Swapping side chains on a minibinder for a PPOX class F420-dependent oxidoreductase

The target was a PPOX class F420-dependent oxidoreductase from Actinomycetota, possibly a single domain of the full protein. Its site combined a greasy helical surface with a neighboring strand and loops rich in charged residues. The binder was a 76-residue chain of three helices.

Target sequence: MNTQITDAKYVSLVTFRRSGDRVPTAVWFTKFGDAANTYCVITETNAGKVKRIRKNPKIEIQVCDIKRKVNSNATTYPGVARLVTGSEAIAVRKAIAKRYGITYKIFSIYNTIGSVLKRRNSQPETNIIFTLND

Starting binder: SEEEELEEFEKLMEEPLKELVKENYNEDRLEGLKVQFESDIDDVEDYEKKRFKIALKVLKKELKKAKKEKKKKKNQ

Predicted structure:
């Protein structure tokens, strides 16, 4: 597996619609735990990528620039993702905070305020762990 | 109404995002957050998209204020 993605600040996380259409989204990520090729992503719990992973755990990773989308010739790293909640979601948040500081809190603020205005319970914090294929 | 809810959402987002930007002013990290939000706008449903756009608007406003304040202090 190519380790060049560990030097990247951002990646394009590709998830798939039921139709098979690729949906790329730029994400923050960092290594997760001690397992090889395993990474995590903090995300908005109601984002489309969360819904897509719930139905199809297949993902692809491509390196991207901070302000640019992935160019068509970028290397594609296939993998699988899983959604995590509870203590594992908290562990993801802590790993992201270690690399990127506390700016991750915008997702918590967004979700909490949105839930308060709709007078509904907050959704469980749901984050992503992915492992790239060897 | 939807319009009133979105106006209230904007109002409620202002102070927490102001504090987040102030406590964590790091241009690269905050720019990355903008990129992720911009990437997700087309990935969410219509009402959620409107909320994402508002959150992004408030974030951009607070970043502009913080950047001006930093330059003002440095130039004085």
């Amino acid at each position: 597996m190519n380790t060049q993605i560990t030097d990247a600040k951002y990646v394009s996380l590709v998830t798939f619609r039921r139709s098979g259409d690729r949906v790329p989204t730029a994400v923050w990520f960092t290594k997760f735990g001690d397992a090889a090729n395993t990474y995590c992503v903090i995300t908005e719990t109601n984002a489309g990528k969360v819904k897509r992973i719930r139905k199809n755990p297949k993902i692809e990773i491509q390196v991207c620039d901070i302000k640019r989308k992935v160019n068509s010739n970028a290397t594609t790293y296939p993998g699988v993702a899983r959604l995590v909640t509870g203590s594992e979601a908290i562990a993801v948040r802590k790993a992201i905070a270690k690399r990127y500081g506390i700016t991750y809190k915008i997702f918590s603020i967004y979700n909490t305020i949105g839930s308060v205005l709709k007078r509904r319970n907050s959704q469980p914090e749901t984050n992503i762990i992915f492992t790239l294929n060897d | 109404s939807e319009e009133e809810e979105l106006e209230e959402f904007e109002k409620l987002m202002e102070e927490p995002l102001k504090e987040l930007v102030k406590e964590n002013y790091n241009e690269d990290r905050l720019e990355g957050l903008k990129v992720q939000f911009e990437s997700d706008i087309d990935d969410v449903e219509d009402y959620e998209k409107k909320r994402f756009k508002i959150a992004l608007k408030v974030l951009k406003k607070e970043l502009k204020k913080a950047k001006k304040e930093k330059k003002k202090k440095k130039n004085q």

All structures and outcomes here are unverified predictions from a model, not measurements. Each round was compared with the reference, the best design up to that point.

Round 1. N24E changed a binder loop residue that lay against target I102. If this swap were made, the model suggested, binding would probably be improved. E24 kept that contact, reached target T103 and hydrogen-bonded to the backbone of I102. A carboxylate suits exposed backbone amides near the start of a helix, which may explain the gain. This design became the reference.

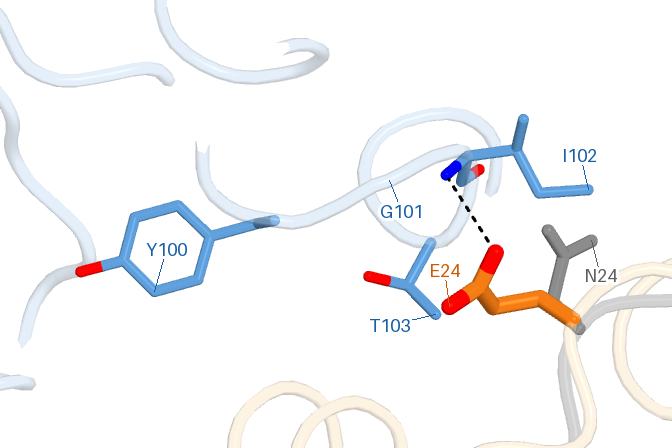
N24E beside target Y100, G101, I102 and T103, with the old side chain gray, the new one orange and target residues blue. Only one of the repeated predictions is pictured each time, with dashes for its possible hydrogen bonds; the discussion ignores those that don't recur across predictions.

Round 2. E31K/R51K altered binder E31, in helix 2 with no steady partner, and R51, in helix 3 against target Y110. The short version: likely much worse binding. K31 touched target I66 and K51 still met Y110, but binder E24 lost target T103 and binder R29 lost its hydrogen bond to target Y100. The charge reversal near the target's basic loop may have hurt, as may the loss of arginine's flat tip beside Y110. The reference stood.

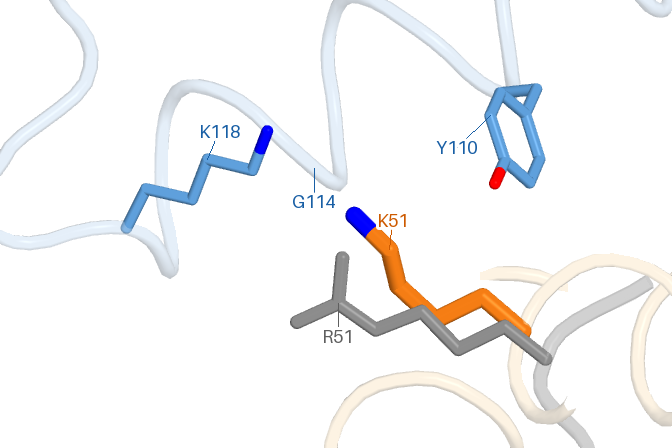
R51K near target Y110, G114 and K118.

Round 3. D43I/L59H replaced binder D43, which hydrogen-bonded to the backbone of target G48 and K49 and formed salt bridges with target K49 and R52. Binder L59, in helix 3, only grazed target I106. With both made, predicted binding went down sharply, and the pair was dropped. The model could not place the binder reliably. Isoleucine can supply none of aspartate's polar side-chain bonds, a plausible cause, though L59H may have contributed.

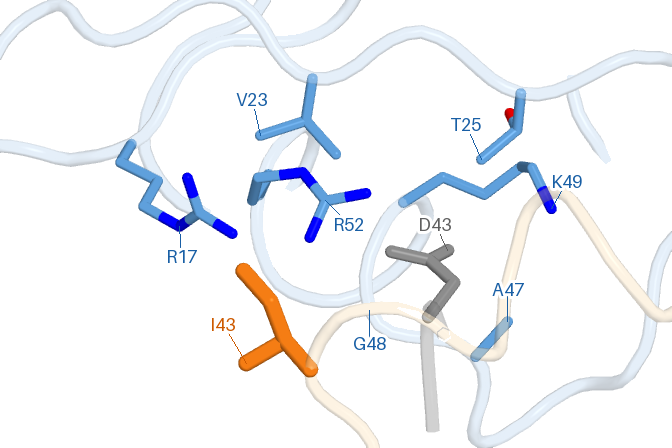
D43I laid onto the earlier design's pose, near target T25, G48, K49 and R52.

Round 4. D43S/R51E revisited that aspartate at the end of binder helix 2, along with the binder arginine resting on target Y110. Of note, the pair greatly weakened predicted affinity and was set aside. Again no trustworthy arrangement emerged. Serine can hydrogen-bond but, like isoleucine, lacks the charge that suits this basic spot. Glutamate at binder position 51 might also have been repelled by target E44.

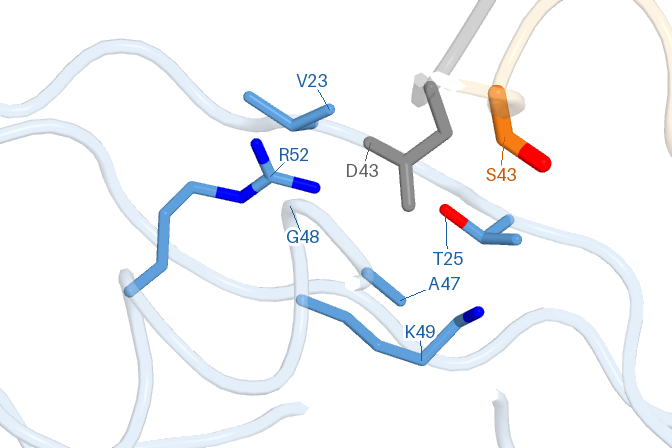
D43S near target T25, G48, K49 and R52.

Round 5. P16L exchanged a proline in binder helix 1 that touched target I109. Once it was made, the modelled interaction was severely undermined, so proline stayed. The binder's position became uncertain. Leucine would ordinarily suit a greasy neighbor, and the contacts did not explain the result.

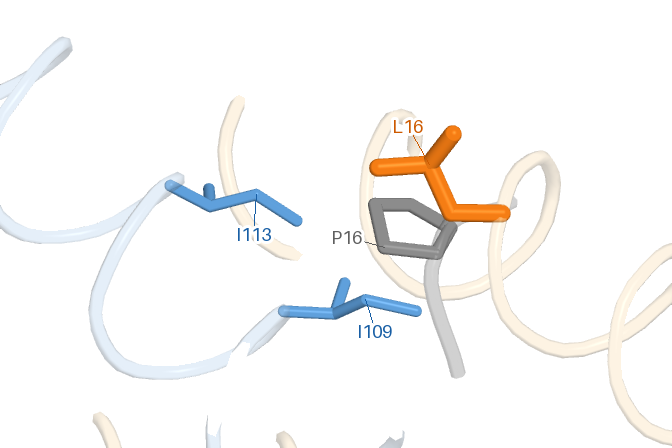
P16L near target I109 and I113.

Round 6. R29L/E45D changed binder R29, which lay on target Y100 and hydrogen-bonded to its backbone, and binder loop residue E45, which paired with target K51. Were both made, binding would probably be improved. L29 settled against target I102 and T103, whereas D45 had no lasting partner. Nonpolar contact at the start of the target helix may have outweighed the lost polar bonds, but neither swap was tested alone. Both entered the reference.

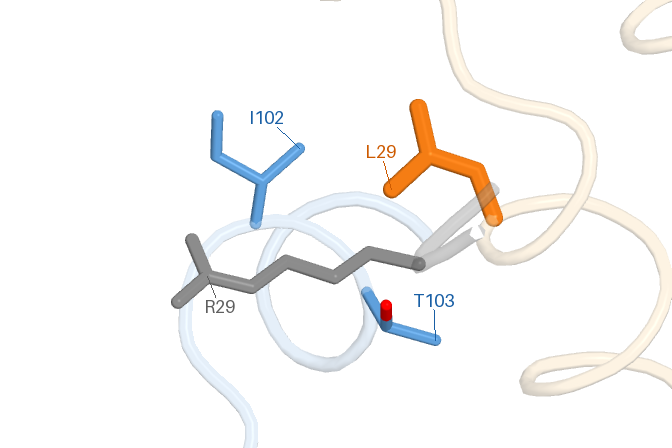
R29L beside target I102 and T103, with the old binder laid onto the new pose.

Round 7. D28W/Q36M involved binder helix 2, where D28 touched target I66. Binder Q36 lay against target W28 and F107 and hydrogen-bonded to the backbone of W28 and I42. In short, binding was likely worse, and the reference held. The new tryptophan reached target K9, I66 and Y100, but M36 kept only F107, which binder L33 and F37 no longer touched. Methionine probably left backbone groups unsatisfied that glutamine's amide had served.

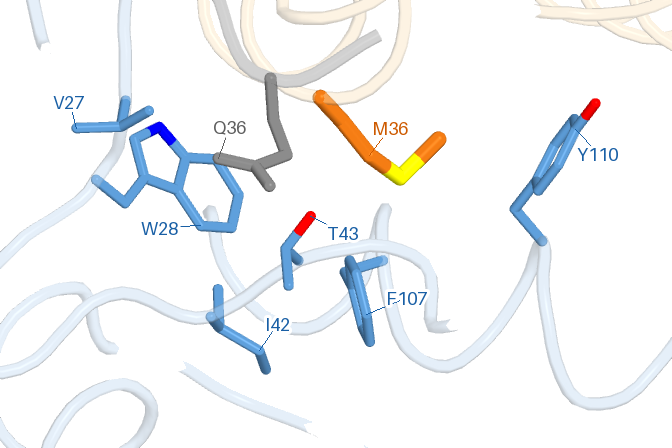
Q36M among target V27, W28, I42 and F107.

Round 8. L12N replaced a leucine in binder helix 1 that sat against target I113 and L117. With this swap, expected binding went down, and it was not kept. N12 found no stable contact, and the binder shifted, with its F9 and M13 leaving target Y110 and meeting T112. The leucine apparently helped hold helix 1 in register on this greasy surface.

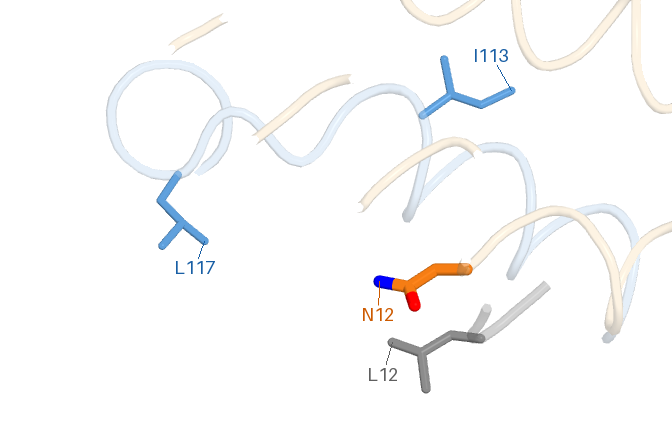
L12N near target I113 and L117.

Round 9. L20V/E48R changed binder L20, which touched target K105, I106 and I109, and binder E48, which hydrogen-bonded to target Y110. This pair left predicted affinity about as it was, so the reference remained. V20 traded I109 for target I102, and R48 formed a salt bridge with target E44 in place of the hydrogen bond. Both positions seemed adaptable, although opposing effects could have cancelled.

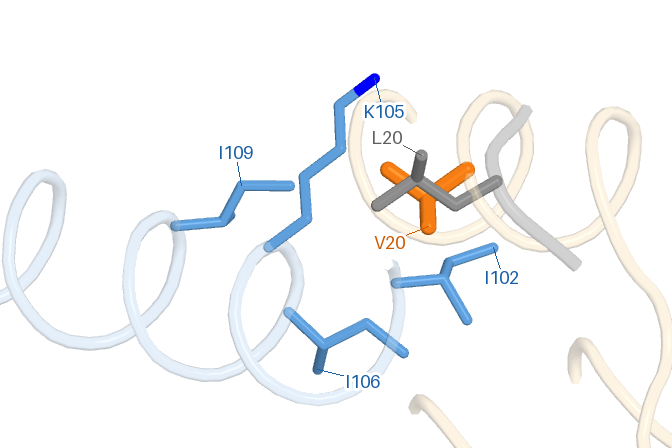
L20V near target I102, K105, I106 and I109.

Round 10. E24N/V35K restored the binder's original asparagine beside target I102 and replaced binder V35, nestled among target Y10, A26, V27, W28 and I66. Once both were made, the computed interaction was badly undermined, and they were discarded. No dependable complex was predicted. Besides undoing round 1, the pair put a long, charged side chain in a largely nonpolar hollow, probably an expensive fit.

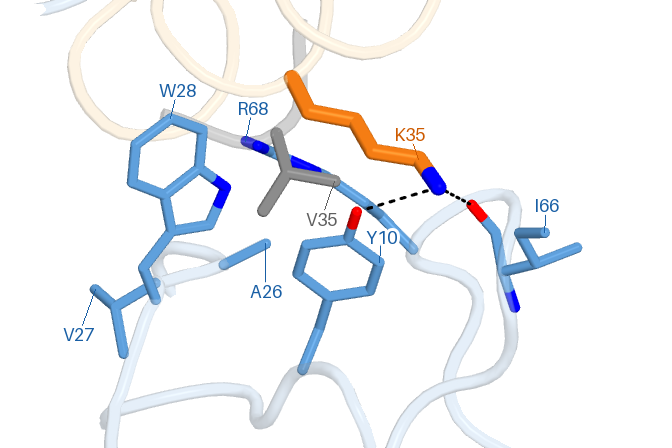
V35K among target Y10, A26, V27, W28, I66 and R68.

Round 11. V35Y changed only that enclosed valine in binder helix 2. If it were made, binding would probably be heavily compromised. The model again could not settle on a placement, and valine was retained. Tyrosine and lysine differ in chemistry but are both much larger than valine, suggesting that the hollow had little spare room.

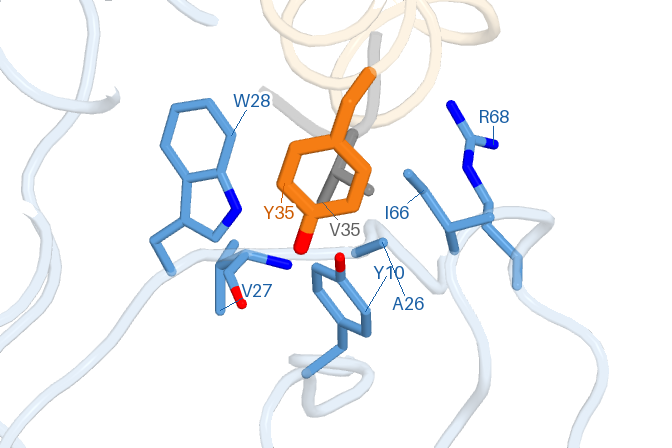
V35Y among target Y10, A26, V27, W28, I66 and R68.

Round 12. E24N/A55V combined the same reversion near target I102 with a swap at binder A55, which faced target Y110. The short version: likely worse binding, leaving the reference in place. N24 and V55 kept those partners, but binder L29 lost I102. Giving up the glutamate favored in round 1 could account for this, though a crowded valine could not be excluded.

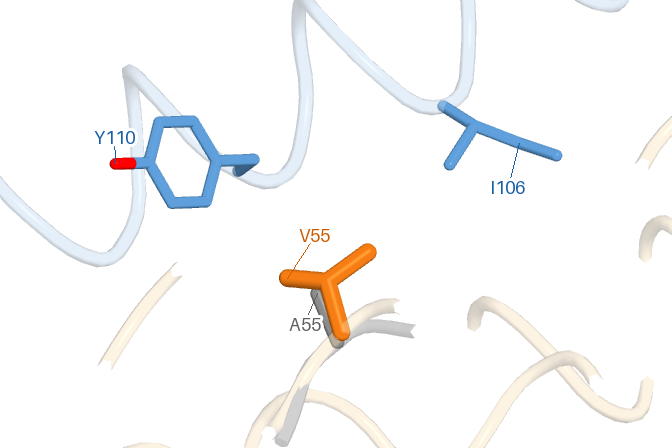
A55V near target I106 and Y110.

Round 13. E23N altered a residue in binder helix 1 that merely brushed target I102. With it, predicted binding fell steeply, and glutamate stayed. N23 had no consistent partner, while binder D28, G32 and L33 lost contacts with target I66, W28 and T103, respectively. So faint an original contact did not explain the drop; an indirect effect on the turn into helix 2 was possible.

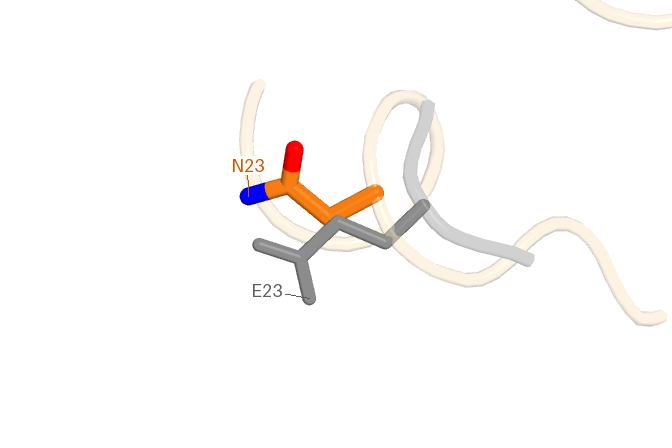
E23N, with the old binder laid onto the new pose and no target residue close enough to draw.

Round 14. E8D/F9G shortened neighbors in binder helix 1, where E8 touched target L117 and F9 spanned target Y110, I113 and L117. Together they greatly weakened modelled affinity and were rejected. D8 lost its contact, G9 scarcely reached target V116, and binder M13 came off Y110. Removing the aromatic ring probably uncovered the greasy patch, and both new residues also favor helices less.

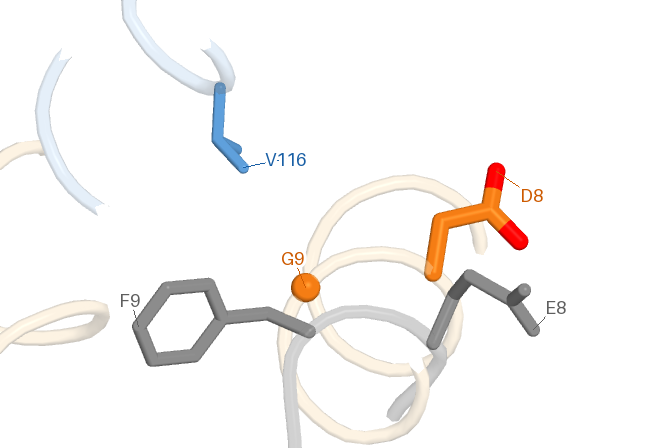
F9G and E8D near target V116, with the old binder laid onto the new pose.

Round 15. P16I returned to the binder proline next to target I109. Once it was made, the predicted interaction was essentially preserved, and the reference did not change. I16 touched target I109 and I113, while binder L20 lost I109, perhaps an even trade. Since isoleucine was tolerated, neither size nor the loss of proline alone explained round 5.

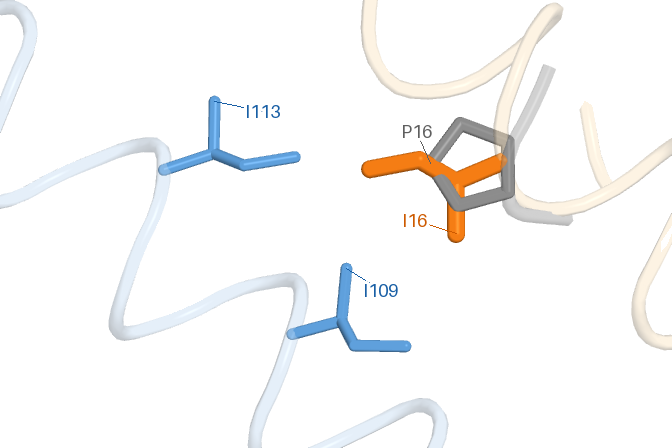
P16I near target I109 and I113.

Round 16. R51N/A55E replaced two residues of binder helix 3 that both rested on target Y110. If both were made, binding would probably be seriously compromised. N51 lost its contact, E55 formed a salt bridge with target R120, and binder L17 and E24 left target I106 and I102. The new ion pair apparently could not repay the lost contact with the tyrosine. Neither swap was carried forward.

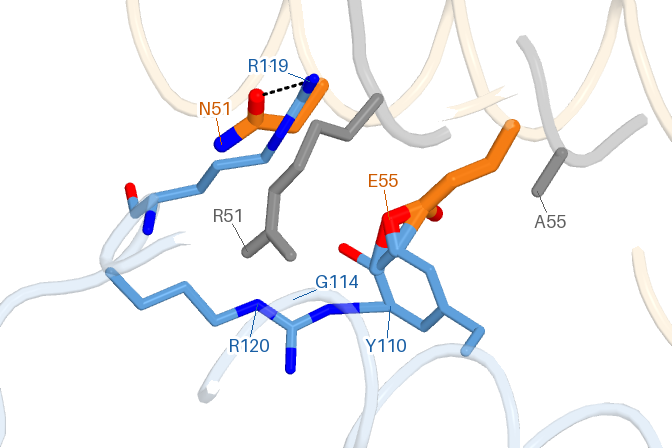
R51N and A55E near target Y110, G114, R119 and R120.

Round 17. P16S/F52R changed binder P16, beside target I109, and binder F52, against target Y110. In brief, binding was likely better, and this became the reference. S16 still touched I109, while binder R52 kept Y110 and added a salt bridge with target E44. Arginine can lie along an aromatic ring while its charge meets an acid, a plausible benefit, though serine's share was not separated.

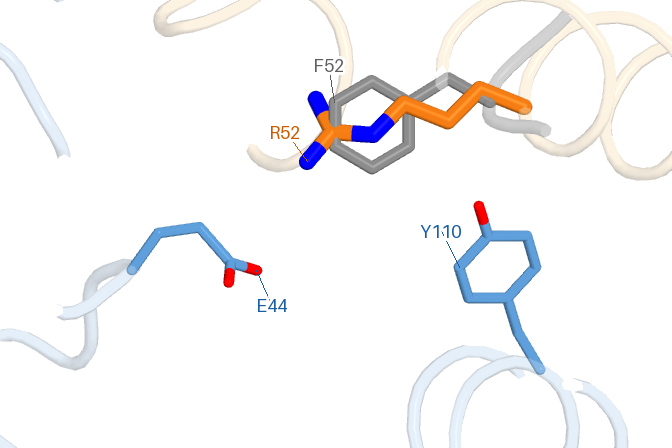
F52R beside target E44 and Y110.

Round 18. E31K/D40V removed acids from binder helix 2: E31 touched target I66 and paired with K67, and D40 paired with target K49. With both made, expected binding went down, so the reference stood. K31 moved to target Y10, and V40 only skimmed its surroundings. The loss of these salt bridges, and of that between binder E38 and target R68, was the likely cost.

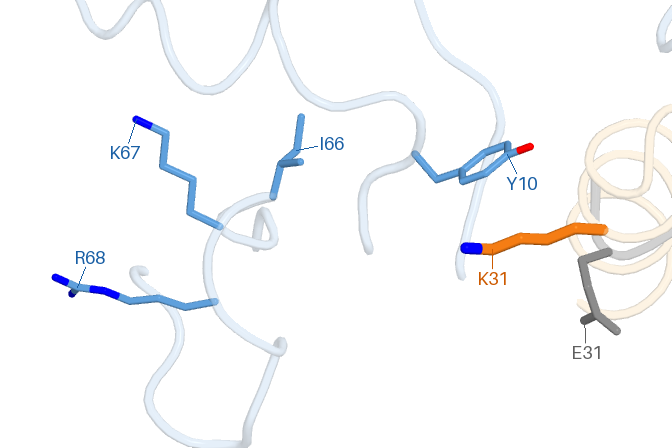
E31K near target Y10, I66, K67 and R68.

The best design was that of round 17, carrying P16S/N24E/R29L/E45D/F52R. It was predicted to bind far better than the start, with a confidently modelled interface.

Final binder: SEEEELEEFEKLMEESLKELVKEEYNEDLLEGLKVQFESDIDDVDDYEKKRRKIALKVLKKELKKAKKEKKKKKNQ

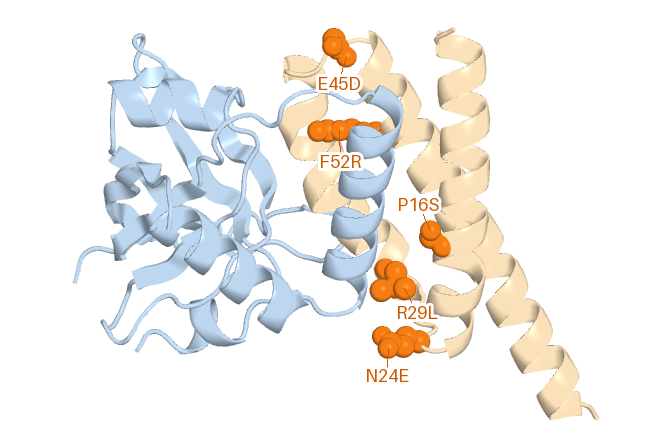
The final complex, with the target pale blue, the binder pale orange and side chains that differ from the start as orange spheres.

Overall, the predictions favored nonpolar cover for the target helix: binder F9, L12 and M13 around target I113, and L29 near target I102, with glutamates at binder positions 23 and 24. In helix 2 they favored a compact V35 in the hollow, the amide of Q36, and acids at 31, 40 and 43 facing the target's basic residues. In helix 3 they favored a small A55 and arginines at 51 and 52 on target Y110, the latter also reaching target E44. Support for many of these came only from paired swaps.

The predictions argued against bulk at binder position 35, polar or tiny replacements on the greasy face at 9 and 12, leucine at 16, and removing the acids that faced the target's positive charges.